User: What is the starting design, and how does it sit on its target?

Target: MSEENKYLLEERTLEFSVRIVKHCSRLKQPALQSIRDQLIRSATSIGANYAEANNAASRTDFRNKIFIAKKEAAETKYWLSLIIKLGDDTEEAQYLKEEAQGILMTLQKIINTLRDKSENRKR

Starting binder: MSEAERASRAARKKELKKQRNEALAKFAELANSPDADSPKSKKAQKFYIKEFNKAMDELEKLEKEDQ

The predicted pose of the binder on its target:
């Protein structure tokens, strides 16, 4: 992967997914299994929906996929907060929570840009 | 429509998606930078939004023409 691509949201979300899966593989407590599964599902769904948006042929499909990716990022933050409170208060978990917030904010900025175009046409 | 015309239209759609996605990626990079609120950054952000919309408009037109 070239250094020019490491800041692209597609690559950023893929790297985030990999780190989430690796981190969850280190959480061995059986009581956390359902939470780990939910965290993995939501985290990996962020990049998957962004990739689907990149294949969209209409504004509506593009917006819907970006909106879903944002919702998955918010859910991922929740699961990370939960595992931290249940004892996984590690540097990696805190980093992952901050990264989920950063991805969420980027997706929100994209959504805001798409609405600005629609609002102008309505006037 | 001939096979050659279908291939050319598919290639154009792929190029438009690439242009749209690149414009959006550049917008996102600028919007997340420390100087996002500077006049220079806001002007660049607006340029890439326009590029996104232009590519999206052309893509939607081609999709309608394929019906």
């Amino acid at each position: 992967m070239s250094e020019e691509n490491k800041y692209l949201l597609e690559e950023r979300t893929l790297e985030f997914s990999v780190r989430i899966v690796k981190h969850c593989s280190r959480l061995k407590q059986p009581a956390l299994q359902s939470i780990r599964d939910q965290l993995i599902r939501s985290a990996t769904s962020i990049g998957a929906n962004y990739a689907e948006a990149n294949n969209a042929a209409s504004r509506t499909d593009f917006r819907n996929k970006i909106f879903i990716a944002k919702k998955e990022a918010a859910e991922t933050k929740y699961w990370l907060s939960l595992i931290i409170k249940l004892g996984d208060d590690t540097e990696e978990a805190q980093y992952l929570k901050e990264e989920a917030q950063g991805i969420l904010m980027t997706l929100q900025k994209i959504i805001n840009t798409l609405r600005d175009k629609s609002e102008n046409r309505k006037r | 429509m001939s096979e050659a015309e279908r291939a050319s239209r598919a290639a154009r759609k792929k190029e438009l998606k690439k242009q749209r996605n690149e414009a959006l990626a550049k917008f996102a990079e600028l919007a997340n930078s420390p100087d996002a609120d500077s006049p220079k950054s806001k002007k660049a952000q607006k340029f890439y939004i326009k590029e996104f919309n232009k590519a999206m408009d052309e893509l939607e037109k081609l999709e309608k023409e394929d019906q």

Reply: The target is a four-helix bundle protein, or possibly one domain of it, from unclassified Candidatus Saccharibacteria. All structures and outcomes here are model-based predictions, untested by experiment.

The minibinder presents two helices. On the first, Lys17, Arg20 and Asn21 hydrogen-bond to the target's backbone from Asn54 to Ala56, while Leu24, Phe27, Ala31 and Asn32 meet the target helix running from Thr106 to Thr113. On the second, Phe52 rests against the target's Phe62 and Leu114, and Asn53, Asp57 and Glu60 surround the target's Arg59.

User: The first step is N32F. Does it improve affinity?

Reply: No, predicted affinity drops. Asn32, on the first helix, hydrogen-bonds to the target's Thr106. Phenylalanine lies against the target's Arg12, Gly102 and Thr106 but cannot make that bond, and binder Ala31 loses its backbone bond to target Lys109. The added packing apparently doesn't compensate.

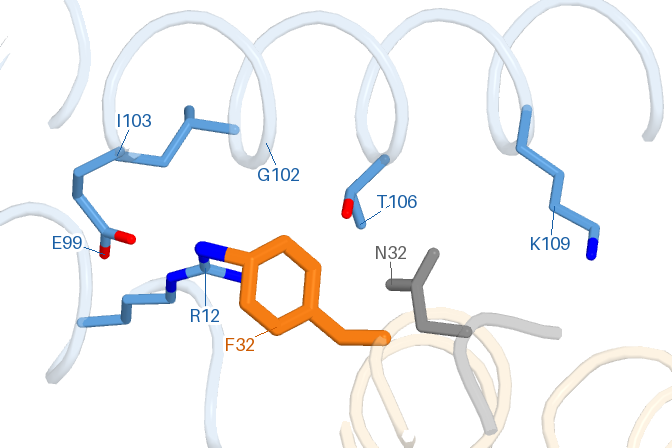
N32F near target Arg12, Gly102, Thr106 and Lys109, with the old side chain gray, the new one orange and the target's residues blue. These views use one predicted model apiece and draw its polar contacts as dashes; the description keeps to bonds found in a majority of the models.

User: Would R20K/E60D bind any differently from the starting design?

Reply: Yes, far more weakly, the prediction says, with no reliable placement on the target. Binder Arg20 bonds to the backbone of target Asn54 and Ala56, and binder Glu60 forms a salt bridge with target Arg59. Both mutations keep the charge but alter the reach, and either could be responsible.

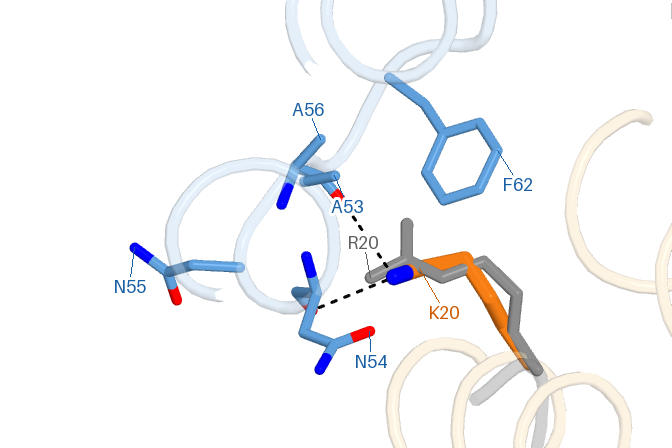
R20K beside target Asn54, Ala56 and Phe62.

User: Rate E60R/E63D: helps, hurts or neutral?

Reply: It hurts predicted binding badly, leaving the arrangement uncertain. On the second helix, Glu60 pairs with the target's Arg59 and Glu63 touches the target's Ala57. Arginine facing arginine plausibly turns attraction into repulsion, though the shorter Asp63 may contribute.

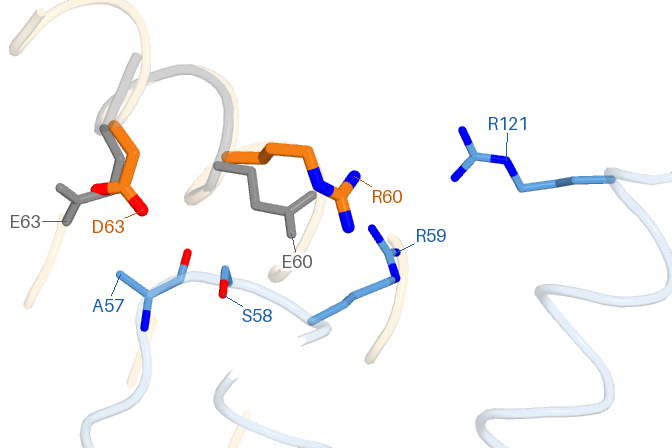
E60R/E63D laid onto the earlier design's pose, near target Ala57, Ser58 and Arg59.

User: Would I49Y lose grip on the target?

Reply: Yes, its modelled grip loosens. Ile49, on the second helix, leans on the target's Thr113. Tyrosine keeps that contact, bonds to the same residue's backbone and reaches target Lys117, so the contacts don't explain the loss.

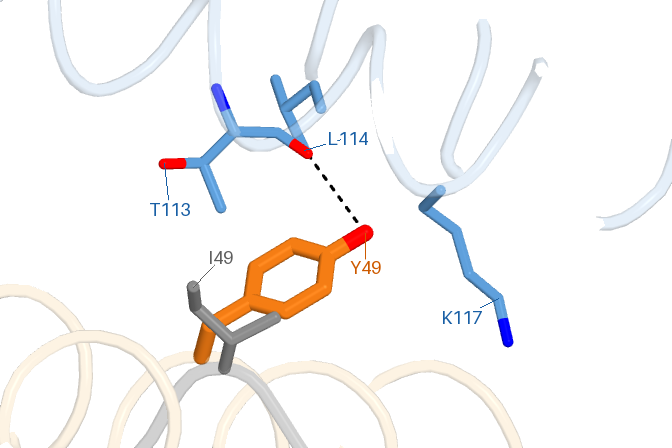
I49Y beside target Thr113, Leu114 and Lys117.

User: How would R20I change the interaction?

Reply: It is expected to weaken it greatly, and no dependable complex emerges. Binder Arg20 both lies against target Phe62 and donates hydrogen bonds to the target's backbone. Isoleucine is short, branched and has no side-chain donor, which suggests that this site needs arginine's long polar reach.

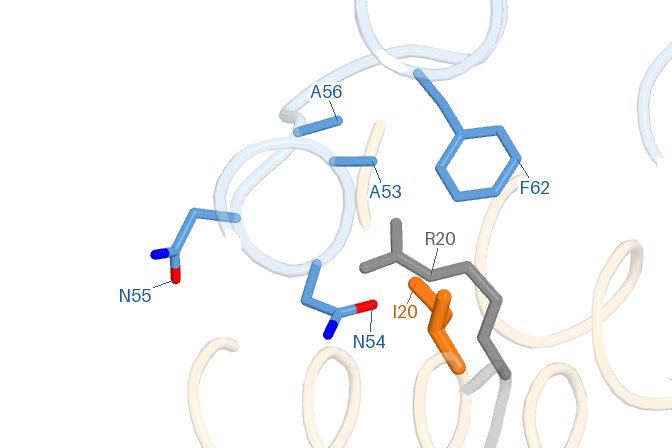
R20I near target Asn54, Ala56 and Phe62.

User: I need a binder at least as good as the best design so far. Does F27Q clear that bar?

Reply: No, it falls short in the prediction. Phe27, on the first helix, covers the target's Thr113. Glutamine still touches that threonine and adds a hydrogen bond, but a flexible amide may be a poor trade for a broad nonpolar ring.

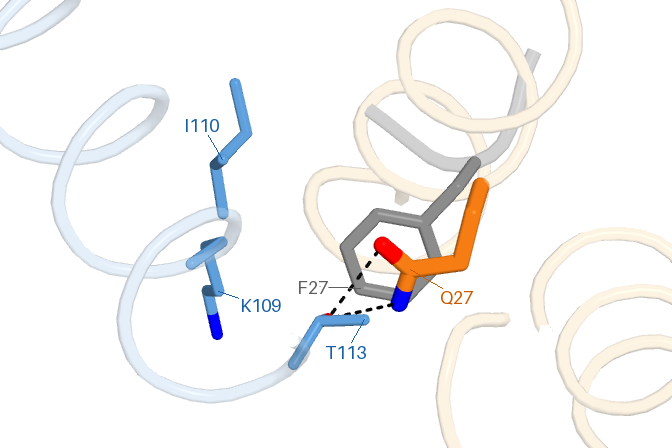
F27Q near target Lys109, Ile110 and Thr113.

User: Does N53H raise affinity?

Reply: No, computed affinity falls sharply, and the binder's position becomes unclear. Binder Asn53 hydrogen-bonds to target Arg59 through both its backbone and its side chain. Histidine is polar too, but its larger ring probably cannot reproduce that geometry.

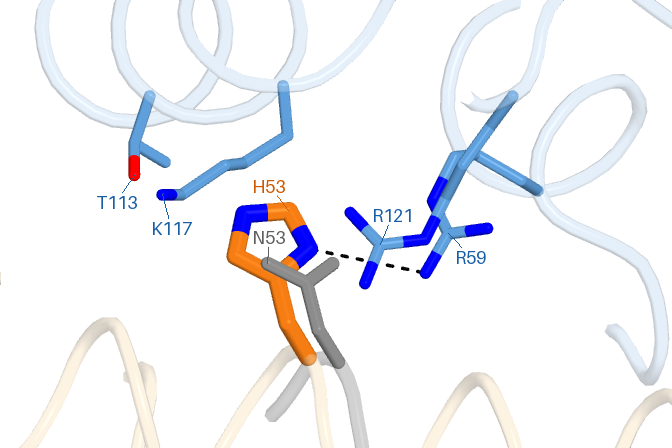
N53H near target Arg59, Thr113 and Lys117.

User: Would L59W make any difference to binding?

Reply: Yes, it is predicted to bind more weakly. Like leucine, tryptophan at this second-helix position touches the target's Ala57. However, binder Arg20 loses its contact with target Phe62 and its bond to target Ala56, and binder Lys17 shifts its bond off the backbone of target Asn55. The bulky ring seems to disturb its neighbours.

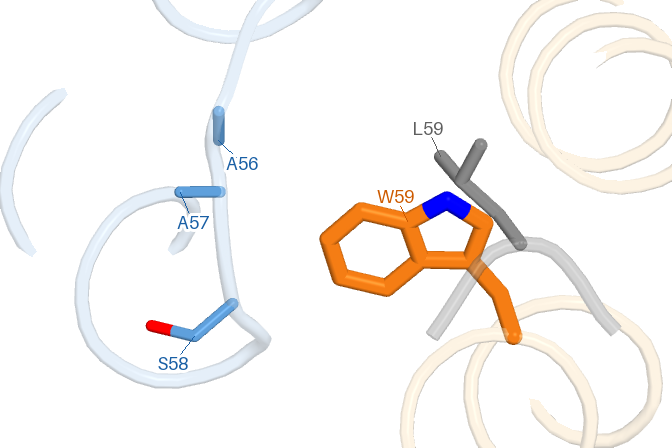
L59W beside target Ala56, Ala57 and Ser58.

User: How do you rate R20I/L59V?

Reply: It hurts severely in the model, with no credible binding arrangement. The binder again lacks Arg20's bonds to the target's backbone, and valine shortens the side chain facing target Ala57. R20I alone does comparable damage, so this says little about valine.

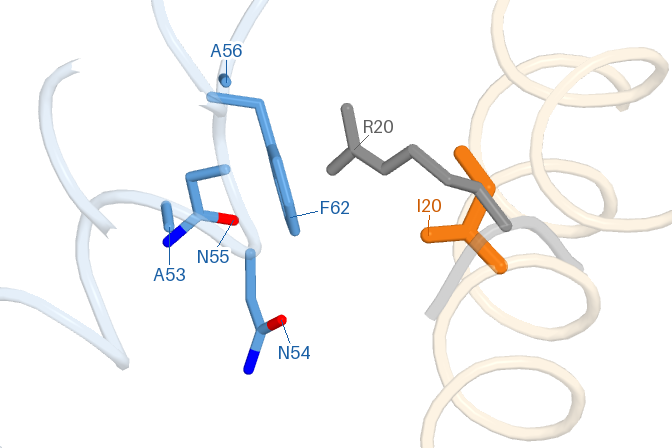
R20I near target Ala53 to Ala56 and Phe62.

User: Would N21D/F52V loosen the binder's hold?

Reply: Yes, its predicted hold loosens greatly, and its placement is unresolved. Binder Asn21 bonds to the backbone of target Asn54, and aspartate lacks its amide donor. Valine is much smaller than binder Phe52, which spans target Phe62 and Leu114. Either loss could matter.

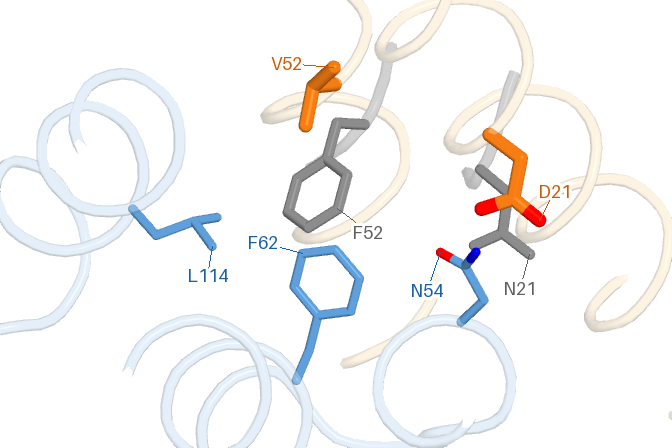
N21D/F52V with target Asn54, Phe62 and Leu114.

User: What would R20M/N21T/I49Y/N53W do to the interaction?

Reply: It would weaken it greatly, according to the model, which finds no trustworthy fit. The binder gives up Arg20 and Asn21, which hold the target's backbone, and Asn53, which holds target Arg59. It also takes on Tyr49, already unfavorable alone. The blame cannot be divided.

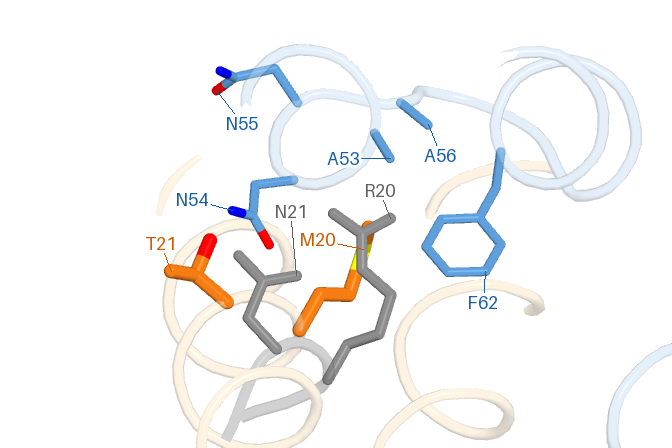
R20M/N21T near target Asn54, Ala56 and Phe62.

User: Is A25N/K50D at least as good as the best design so far?

Reply: Yes, it is predicted to surpass it, and both mutations carry forward. On the first helix, Ala25 only grazes the target's Leu8. Asparagine sits against that leucine and hydrogen-bonds to target Tyr50 and the backbone of target Leu9, while binder Leu24 gains contact with that tyrosine. Binder position 50 has no lasting contact before or after, making Asn25 the likelier contributor, though neither mutation is tried alone.

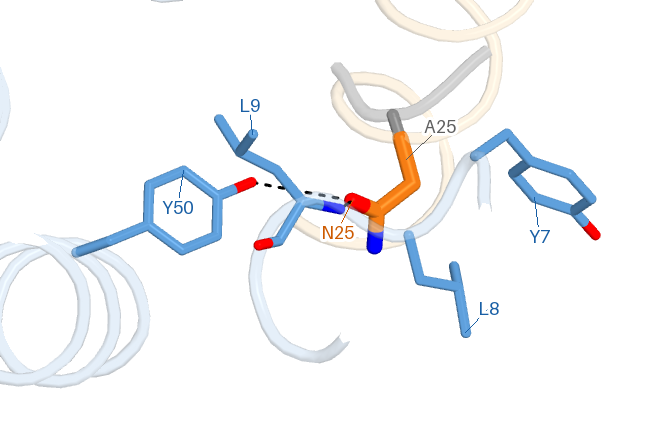
A25N beside target Leu8, Leu9 and Tyr50.

User: Does E29R/A31M/N53L/D57S improve affinity over that design?

Reply: No, expected affinity drops steeply, and the model cannot place the binder convincingly. On the first helix, Glu29 touches target Tyr7 and Ala31's backbone bonds to target Lys109, and both become bulkier. On the second, Leu53 and Ser57 give up a side-chain hydrogen bond and a salt bridge to target Arg59. That is a plausible cause, but it isn't isolated.

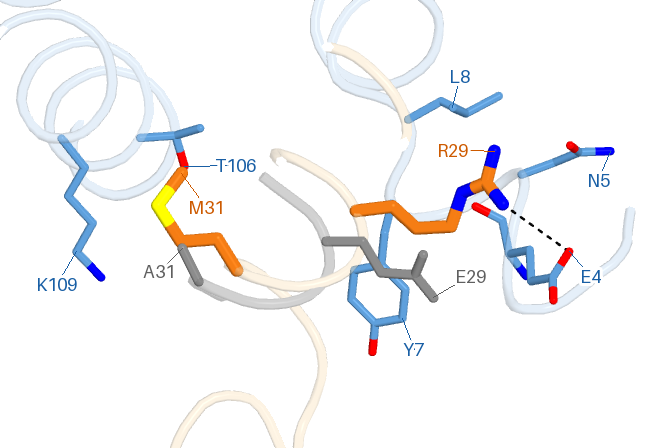
A31M/E29R near target Glu4, Tyr7, Thr106 and Lys109.

User: Would K17A/N25E/F52H/E60D bind any differently?

Reply: Yes, much more weakly in the prediction, and the binder shifts. Its Glu25 adds a bond to the backbone of target Glu10. But its Ala17 lets go of target Asn55, its His52 keeps target Phe62 while losing Leu114, and its Asp60 scarcely reaches target Ser58 and Arg59. Together, these losses seem to outweigh the gain.

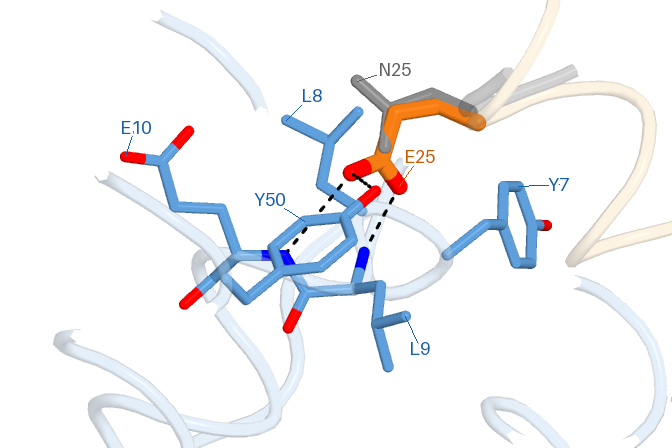
N25E beside target Leu8, Leu9, Glu10 and Tyr50.

User: Does A28L/N32F/I49S/M56L help, hurt or do neither?

Reply: It helps predicted binding and becomes the best design so far, with all four mutations kept. On the first helix, Leu28 fills in against target Thr106, Lys109 and Ile110, where alanine hardly reached. Binder Phe32 trades a hydrogen bond to target Thr106 for packing against target Tyr7, Thr106 and Lys109.

On the second helix, Ser49 hydrogen-bonds to target Thr113, where isoleucine only made contact, and Leu56 meets target Arg59 and Phe62, where methionine met Ser58 and Arg59. Binder Asp50 now forms a salt bridge with target Arg115, though binder Leu24 and Asn25 lose some contacts. No single mutation can take the credit, and since N32F alone was unfavorable, its effect may depend on its neighbours.

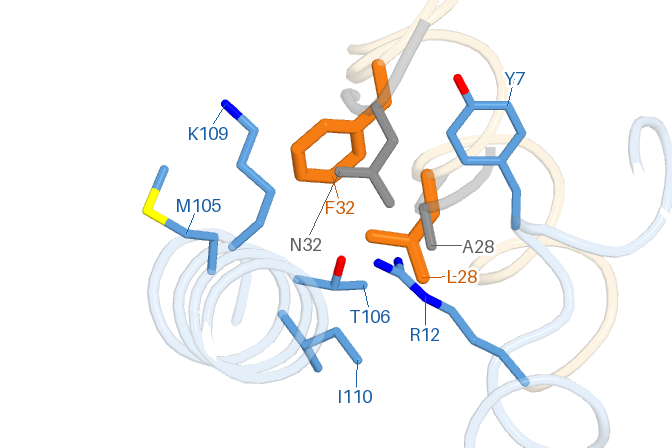
N32F/A28L near target Tyr7, Thr106, Lys109 and Ile110.

User: Would K17R/L28Y/F32R/E63R lose grip relative to that design?

Reply: Yes, its computed grip loosens greatly. Binder Arg17 still touches target Asn55 but loses the backbone bond. Binder Tyr28 leaves target Lys109 and Ile110 for Leu9 and Arg12, binder Arg32 finds no stable partner, and binder position 63 moves from target Ala57 to Ser58. The binder's Ser49 bond and Asp50 salt bridge also vanish. Lost packing and added positive charge near the target's basic residues may both contribute.

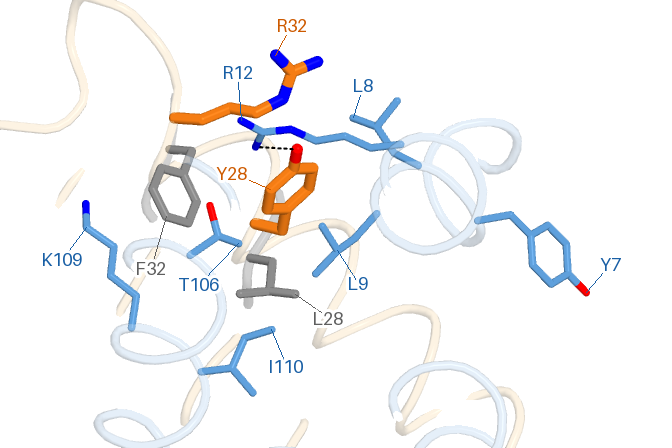
L28Y/F32R near target Leu9, Arg12, Thr106, Lys109 and Ile110.

User: How would E60D by itself change the interaction?

Reply: It is predicted to strengthen it, and it is carried forward. In the best design so far, binder Glu60 merely rests against target Ser58, without its original salt bridge. The shorter aspartate hydrogen-bonds to the backbone of target Arg59, and binder Lys17 replaces binder Leu59 against target Ala57. E60D also appeared in two much poorer variants, so either its companions did the damage there or it suits only this remodelled interface.

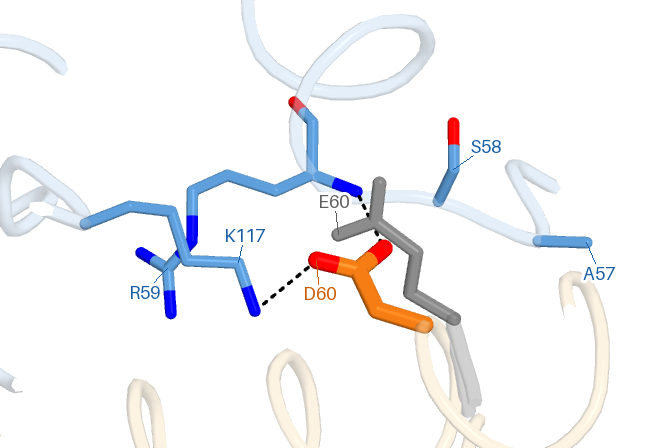
E60D beside target Ala57, Ser58 and Arg59.

User: Does E29A/L56F at least match the best design so far?

Reply: No, its predicted binding falls short. Ala29 removes a binder charge close to the like-charged target Glu4, and binder Phe56 extends leucine's contacts to target Ser58 and Leu114. Yet binder Arg20 loses a bond to the backbone of target Ala53, and binder Ser49 loses its bond to target Thr113. The larger ring may nudge the helices out of place, but its effect isn't isolated.

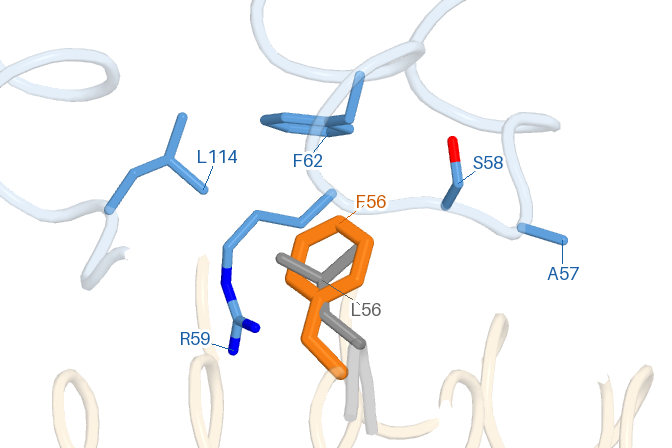
L56F near target Ser58, Arg59, Phe62 and Leu114.

User: Which design is best overall?

Reply: The one combining A25N/A28L/N32F/I49S/K50D/M56L/E60D. It is predicted to bind far better than the start, with a confidently modelled interface.

Final binder: MSEAERASRAARKKELKKQRNEALNKFLELAFSPDADSPKSKKAQKFYSDEFNKALDELDKLEKEDQ

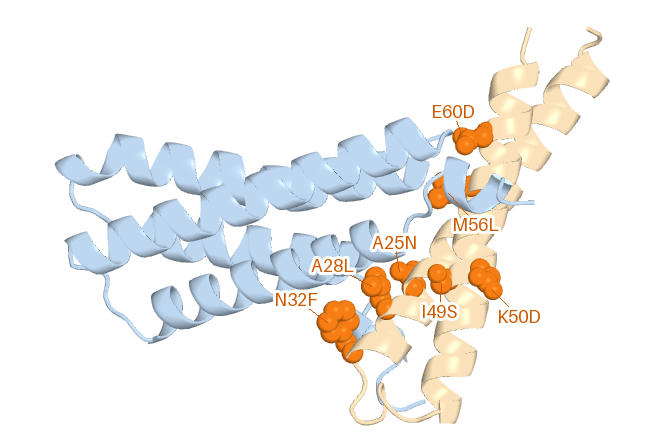
The final complex, with the target pale blue, the binder pale orange and the side chains that differ from the start as orange spheres.

User: What does this target want from a binder?

Reply: The predictions favor keeping binder Arg20, with Lys17 and Asn21, to hydrogen-bond to the target's backbone from Ala53 to Ala56. Around target Arg59, they favor a compact amide at binder position 53 and acidic side chains at 57 and 60, with aspartate at 60 in the final setting. Arg20 and Asn53 have the clearest support, since a single mutation at either is enough to leave the complex in doubt.

They also favor nonpolar cover: binder Leu24, Phe27, Leu28 and Phe32 along the target's Thr106 to Thr113, and binder Phe52 and Leu56 against target Phe62. Small polar residues complete the interface, with binder Asn25 at target Leu8, Ser49 at target Thr113 and Asp50 at target Arg115, though these arrived only in combinations.

The predictions disfavor large aromatics at binder positions 49 and 59, glutamine in place of the ring at 27 and, less certainly, a ring at 56 or positive charge near the target's arginines. Extra contacts alone do not ensure better predicted binding, especially when they displace existing hydrogen bonds.